# A helical minibinder against a Vibrionaceae RanBP2-type domain protein

The target is a RanBP2-type domain-containing protein from Vibrionaceae, possibly one domain of a longer chain. Its binding site combines a helical face with a neighbouring stretch of strands and loops that carries aromatic side chains.

Target sequence: MSLVQVYSASNSLEAHSLKGMLESEGIEVILKGESLSSATGELPADVMAVTLWVASEREAVARKALDTYEAQSSTVWLCGACQEENGGNFEICWQCGTPRAEIE

Starting binder, 76 residues: HNYEREKKRLINMAFPAMYYIIKRLIISEKIKEILLEEFRKKIKKVKGLGYKKLEKELVKIFLEQKKIVEEIAKNQ

Predicted complex (target, then binder):
């Protein structure tokens, strides 16, 4: 099995979030660099990113899912019920569970 | 120095990812709602923290919830 890098996450939360989403679609993900936060003084500063790796057979599917995530991650919407800010890639408010109020 | 927008970005990484994982499970919709509500409660308890602490706590609660979700899926 050969692994290819498909994403470089800016932090561990992003890395684990994406790993969980890909795994829910049946794509196994290996994270590299995650333990750096506990050992940062021992590694070069330019090796601080957590990277996501998949089997080469899964590269196309994984990249497509990640492109969708990136395309939606920069938008936000406000919940009509509780006014909380939510990411544009989801249809339910994280704070209160009210569906995105969109019609028009 | 106000990191409120960056802190919201962290939550908008974690919750949508967990929502996606839970919604794809083959389990009852009632259980999905309970899992999502439990995760919401965990986020609400930590959202007032500063950015660095919030990031670490969100990783912790995300992995905790993911483990619970995986245990439930395994037993189905």
């Amino acid at each position: 099995m050969s692994l290819v890098q498909v994403y470089s996450a800016s932090n561990s939360l992003e890395a684990h979030s994406l790993k969980g989403m890909l795994e829910s679609e049946g794509i196994e993900v290996i994270l590299k660099g995650e333990s750096l936060s506990s050992a940062t003084g021992e590694l070069p500063a330019d090796v601080m990113a957590v990277t996501l790796w998949v089997a080469s057979e899964r590269e196309a599917v994984a990249r497509k899912a990640l492109d969708t995530y990136e395309a939606q991650s920069s938008t936000v919407w406000l919940c009509g019920a509780c006014q909380e800010e939510n990411g544009g890639n989801f249809e339910i408010c994280w704070q209160c569970g009210t569906p995105r109020a969109e019609i028009e | 120095h106000n990191y409120e927008r960056e802190k919201k970005r962290l939550i908008n990484m974690a919750f949508p990812a967990m929502y996606y994982i839970i919604k794809r499970l083959i389990i009852s919709e009632k259980i999905k709602e309970i899992l999502l509500e439990e995760f919401r409660k965990k986020i609400k308890k930590v959202k007032g923290l500063g950015y660095k602490k919030l990031e670490k706590e969100l990783v912790k609660i995300f992995l905790e919830q993911k483990k619970i979700v995986e245990e439930i899926a395994k037993n189905q």

Nothing here is measured; all structures and effects on binding are computational predictions. Each round mutates the current lead, the best design so far.

## Helix 1 across the site

Round 1 puts tyrosine in place of binder Ile21, which rests on target Gly20. With this tyrosine present, the binder's hold is predicted to stay about the same, and the mutation is dropped. The ring finds no lasting partner, while binder Tyr20 reaches target Gly20 and Ser24, perhaps compensating.

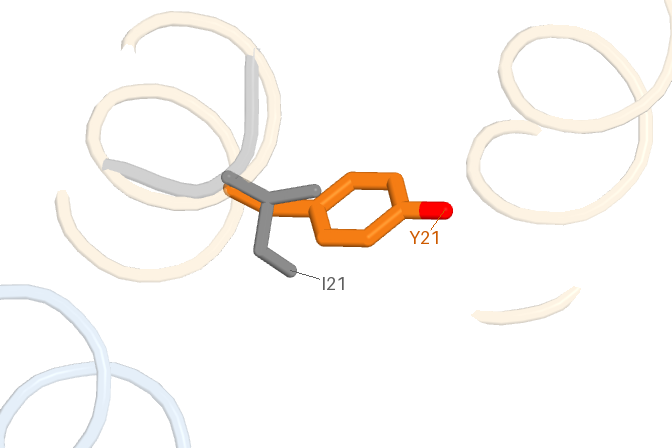
Tyrosine (orange) in place of Ile21 (gray), with the old binder laid onto the new pose; target residues, blue in close-ups, are too distant to appear. Throughout, dashed lines are the polar contacts of just the one model drawn; some don't hold up in repeat predictions, and the text doesn't count them.

Round 2 puts phenylalanine in place of binder Leu10, tyrosine in place of Arg24 and glutamate in place of Leu58. Both leucines touch target Leu13, and the arginine grazes target Ser24 and Glu25. Relative to the current lead, the set makes the predicted interaction far weaker and is discarded. The variant cannot be placed reliably on the target. Bulk and charge around target Leu13 may spoil a hydrophobic patch, though no mutation is isolated.

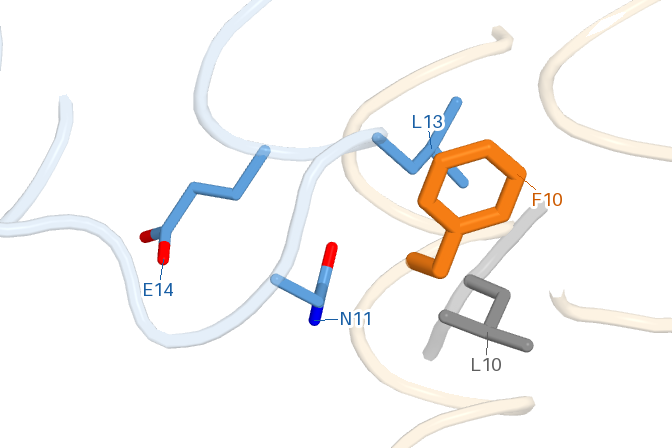
Phenylalanine in place of Leu10, laid onto the earlier design's pose, with target Asn11, Leu13 and Glu14.

Round 3 puts isoleucine in place of binder Tyr20, which touches target Met21 and hydrogen-bonds to Glu25. Under this mutation, the modelled interface becomes neither stronger nor weaker, so tyrosine stays. Isoleucine keeps the Met21 contact, suggesting that the hydrogen bond is dispensable.

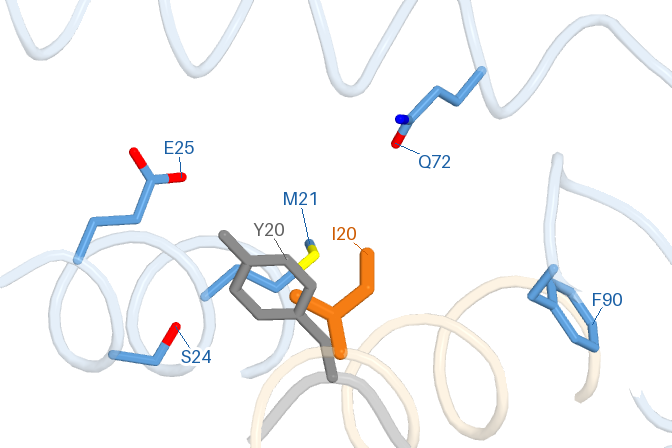
Isoleucine in place of Tyr20, with target Met21, Ser24 and Glu25.

Round 4 puts leucine in place of binder Asn12, which touches target Asn86 and hydrogen-bonds to the Gly87 backbone. For this entry, predicted binding improves on the current lead, and the leucine is carried forward. It gives up Gly87 but reaches target Phe90, while binder Lys8 gains a salt bridge to target Glu84. A nonpolar side chain probably suits this aromatic neighbourhood better than an amide, which is costly to remove from water.

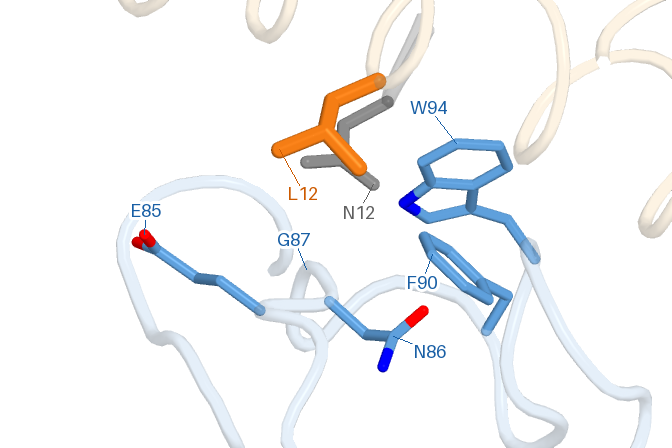
Leucine in place of Asn12, with target Asn86, Gly87, Phe90 and Trp94.

## The middle of helix 1 and the edge near target Glu23

Round 5 puts glutamate in place of binder Ala14, serine in place of Ala17 and alanine in place of Glu70. Ala14 touches target Leu13, Ala17 meets target Ser17 and Tyr69, and Glu70 lies near the like-charged target Glu23. Provided all three are present, the binder's hold is expected to loosen greatly, and none is kept. No dependable bound arrangement emerges. Larger, polar groups may fit poorly at the two alanine sites, outweighing any relief of repulsion.

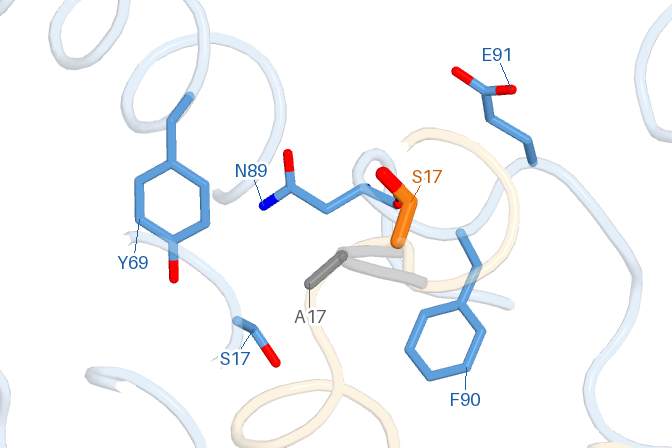
Serine in place of Ala17, with target Ser17, Tyr69 and Phe90.

Round 6 puts glutamate in place of binder Pro16, asparagine in place of Arg24 and valine in place of Lys66. The proline lies against target Asn89 and Phe90; the arginine and lysine form salt bridges with target Glu25 and Glu23, respectively. Compared with the current lead, these mutations weaken the computed interaction and are dropped. The glutamate hydrogen-bonds to target Tyr69, but both salt bridges disappear. Their loss, or a charge confined at position 16, could be responsible.

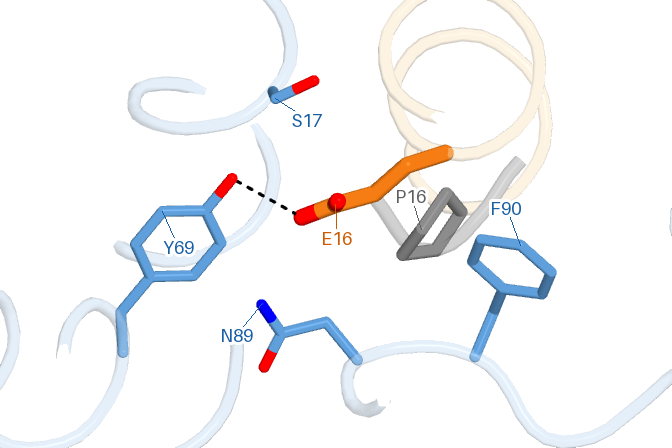
Glutamate in place of Pro16, with target Ser17, Tyr69, Asn89 and Phe90.

Round 7 puts arginine in place of binder Lys66, the partner of target Glu23. Under this mutation, predicted interface strength is about the same, and lysine stays. Arginine preserves the salt bridge and also touches target Gly20, so the two cations appear interchangeable.

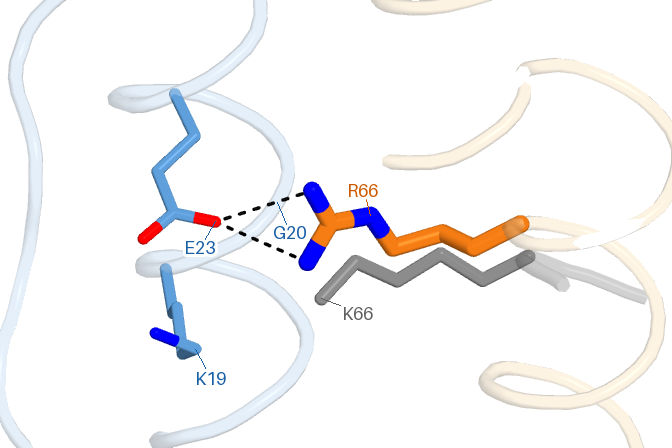
Arginine in place of Lys66, with target Lys19, Gly20 and Glu23.

Round 8 puts serine in place of the same salt-bridging Lys66. In this entry, modelled binding persists essentially unchanged, and the current lead stands. Serine makes no stable contact, which suggests that the bridge to target Glu23 contributes little overall.

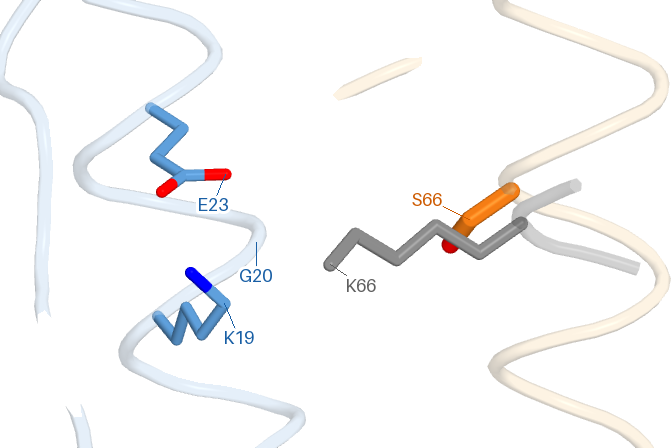
Serine in place of Lys66, with target Lys19, Gly20 and Glu23.

## The target's aromatic loop and His16

Round 9 puts arginine in place of binder Lys8, glutamate in place of Met13 and methionine in place of Phe15. On the target, the lysine pairs with Glu84, the original methionine covers Leu13 and Glu14, and the ring meets Phe90, Ile92 and Trp94. With these present, the binder's hold is predicted to loosen, so they are discarded. Arg8 pairs with target Glu85, Glu13 scarcely reaches the target, and Met15 retains only target Trp94. Lost hydrophobic contact is a plausible cause, although the blame cannot be divided.

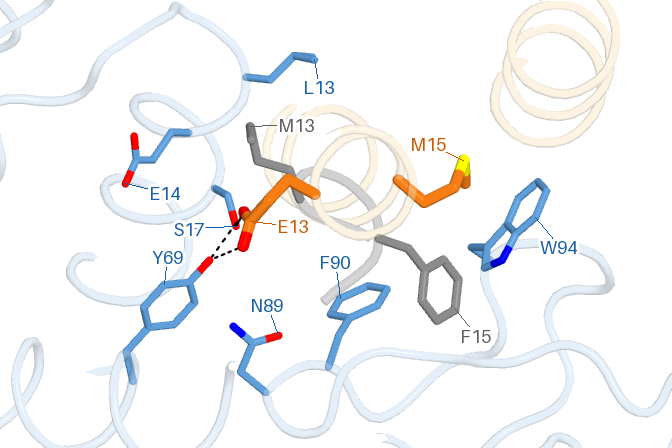
Glutamate in place of Met13 and methionine in place of Phe15, with target Leu13, Glu14, Phe90 and Trp94.

Round 10 puts glutamate in place of binder Leu63, which leans on target His16. Relative to the current lead, this makes the predicted interaction neither stronger nor weaker, and leucine stays. Glutamate keeps the contact and hydrogen-bonds to the histidine, possibly balancing the loss of nonpolar surface.

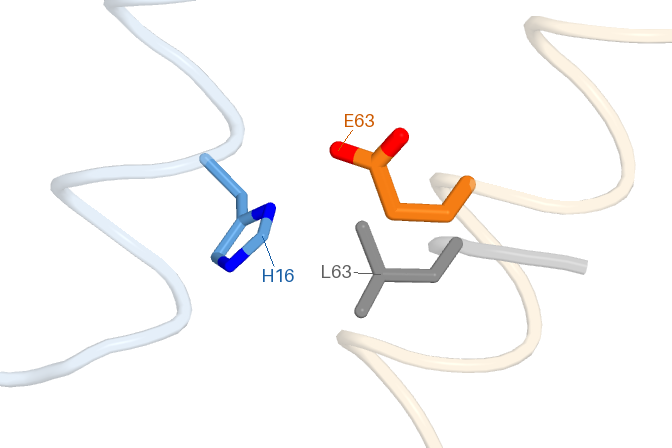
Glutamate in place of Leu63, with target His16.

Round 11 puts tyrosine in place of both binder Phe15 and Phe62, and phenylalanine in place of Ile21. Phe15 meets target Phe90, Ile92 and Trp94, Phe62 covers target His16 and Ser17, and Ile21 touches target Gly20. Under these mutations, the computed interface becomes far weaker, and all are dropped. Tyr15 hydrogen-bonds to the backbone of target Ile92, Phe21 meets target Ser24, and Tyr62 is left with only glancing contact. The added hydroxyls may be hard to accommodate, but neither is tested alone.

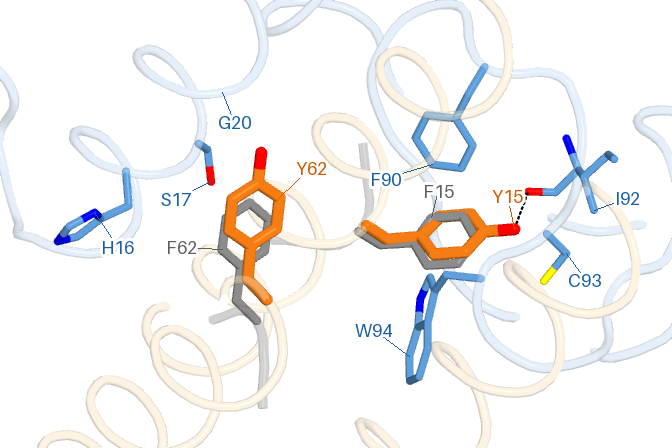
Tyrosines in place of Phe15 and Phe62, with target His16, Ser17, Phe90, Ile92 and Trp94.

Round 12 puts valine in place of binder Leu63, again beside target His16. This entry leaves predicted binding about level with the current lead, which is retained. Valine still reaches the histidine, as does binder Val59 now, so position 63 seems permissive.

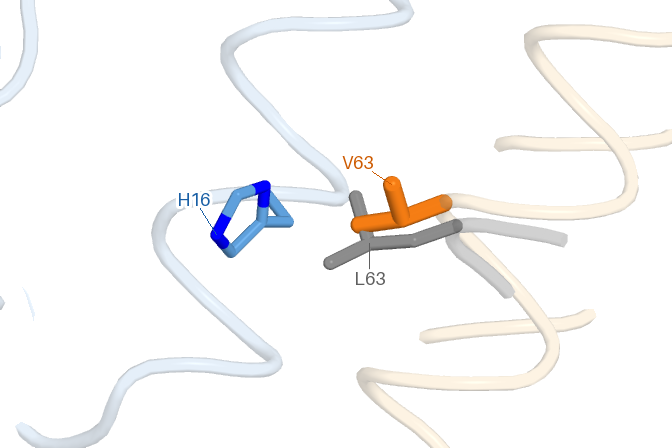
Valine in place of Leu63, with target His16.

## Helix 1 beside target Ser17, Tyr69 and Phe90

Round 13 puts threonine in place of binder Pro16, which contacts target Asn89 and Phe90. Provided threonine is present, the binder's hold is expected to loosen, so proline stays. Threonine meets target Ser17 and Phe90, but the binder shifts and its Ala17 loses a backbone hydrogen bond to target Tyr69. A branched side chain may keep the helix from seating properly.

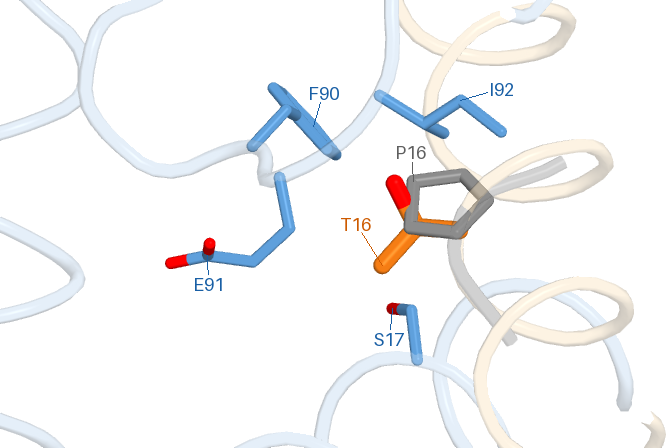
Threonine in place of Pro16, the old binder laid onto the new pose, with target Ser17, Phe90, Glu91 and Ile92.

Round 14 puts glycine in place of binder Ala17, which touches target Ser17 and bonds through its backbone to target Tyr69. Relative to the current lead, glycine makes the modelled interaction stronger and is carried forward. The backbones of binder Gly17 and Ala14 now hydrogen-bond to target Ser17. Removing the methyl group probably allows a closer approach, consistent with the poor showing of the set containing the larger serine.

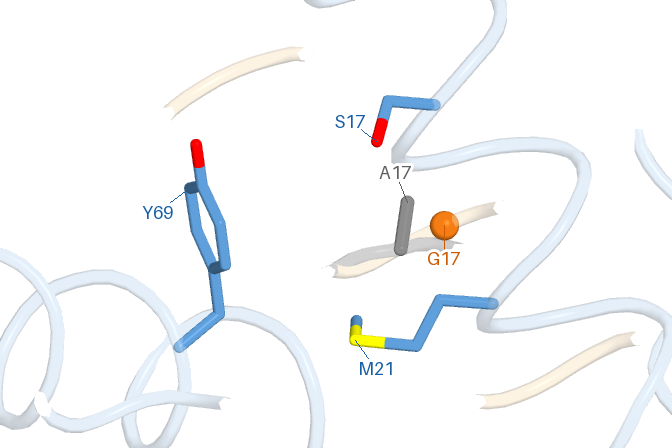
Glycine in place of Ala17, with target Ser17, Met21 and Tyr69.

Round 15 puts glycine in place of binder Pro16, lysine in place of Arg24 and arginine in place of Lys56. Pro16 now touches target Tyr69, Asn89 and Phe90, Arg24 pairs with target Glu25, and Lys56 has no regular partner. Under these mutations, the interface is predicted to become stronger, and all three are kept. The backbones of binder Gly16 and Gly17 hydrogen-bond to target Tyr69, while the bonds gained in round 14 are lost. Lys24 preserves the salt bridge and Arg56 remains unengaged. Extra room at position 16 is the likeliest explanation, though it is not isolated.

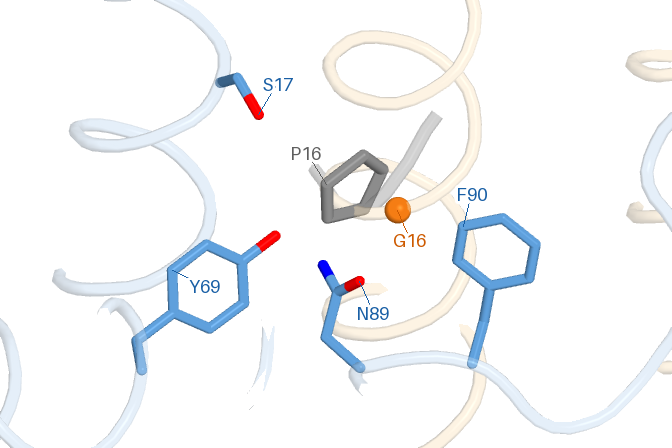
Glycine in place of Pro16, with target Ser17, Tyr69, Asn89 and Phe90.

Round 16 puts glutamine in place of binder Leu12, threonine in place of Lys24 and isoleucine in place of Lys66. The leucine now touches target Asn86 and Trp94, and the lysines pair with target Glu25 and Glu23. For this entry, predicted binding deteriorates sharply against the current lead, and the set is dropped. Glutamine hydrogen-bonds to target Asn86, Gly87 and Ile92, yet the binder moves, losing both salt bridges and the bond from its Gly16 to target Tyr69. As with asparagine, polar bonds at position 12 may be a poor substitute for hydrophobic contact, although the other mutations could contribute.

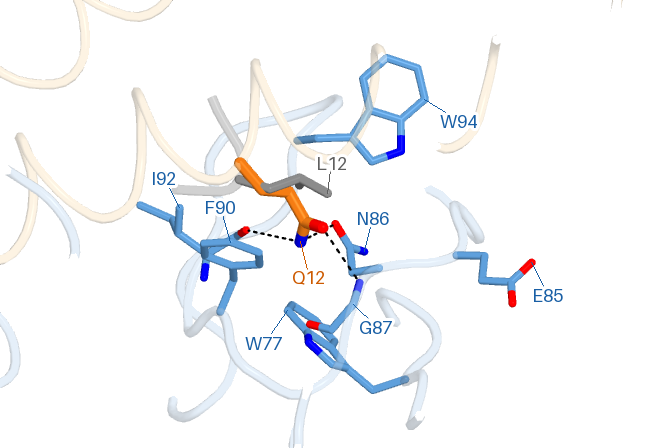
Glutamine in place of Leu12, with target Asn86, Gly87, Phe90, Ile92 and Trp94.

## The whole interface

The best design comes from round 15 and carries Leu12, Gly16, Gly17, Lys24 and Arg56. Its interface is modelled with confidence, and its predicted binding is far better than that of the start.

Final sequence: HNYEREKKRLILMAFGGMYYIIKKLIISEKIKEILLEEFRKKIKKVKGLGYKKLERELVKIFLEQKKIVEEIAKNQ

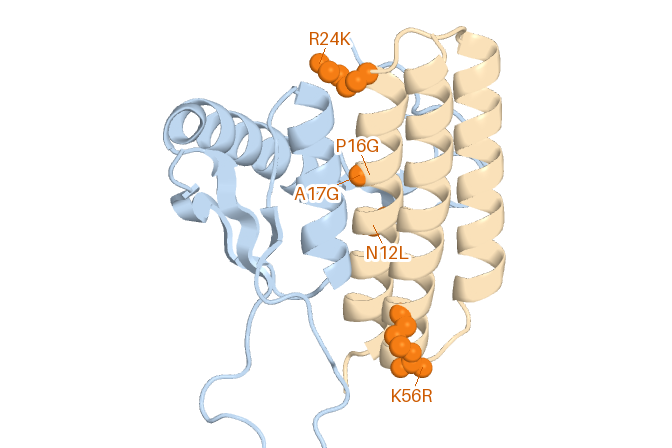
The final complex, with the target pale blue, the binder pale orange and side chains that differ from the start as orange spheres.

The predictions favor a first helix with minimal side chains at its centre: glycines at binder positions 16 and 17 present backbone to target Tyr69. Around them, they favor hydrophobic groups, with binder Leu12 and Phe15 against the target loop bearing Phe90, Ile92 and Trp94. Binder Leu10, Met13, Ala14 and Leu58 surround target Leu13, and binder Phe62 covers target His16 and Ser17. Only the gains from Leu12 and Gly17 are isolated; the other preferences are inferred from contacts and combined mutations.

Binder positions 20, 21, 63 and 66 tolerate the single substitutions tried, without predicted gain. The predictions disfavor branched or charged residues at position 16, and combinations that bring charges or polar groups into the hydrophobic patches, even when new hydrogen bonds form.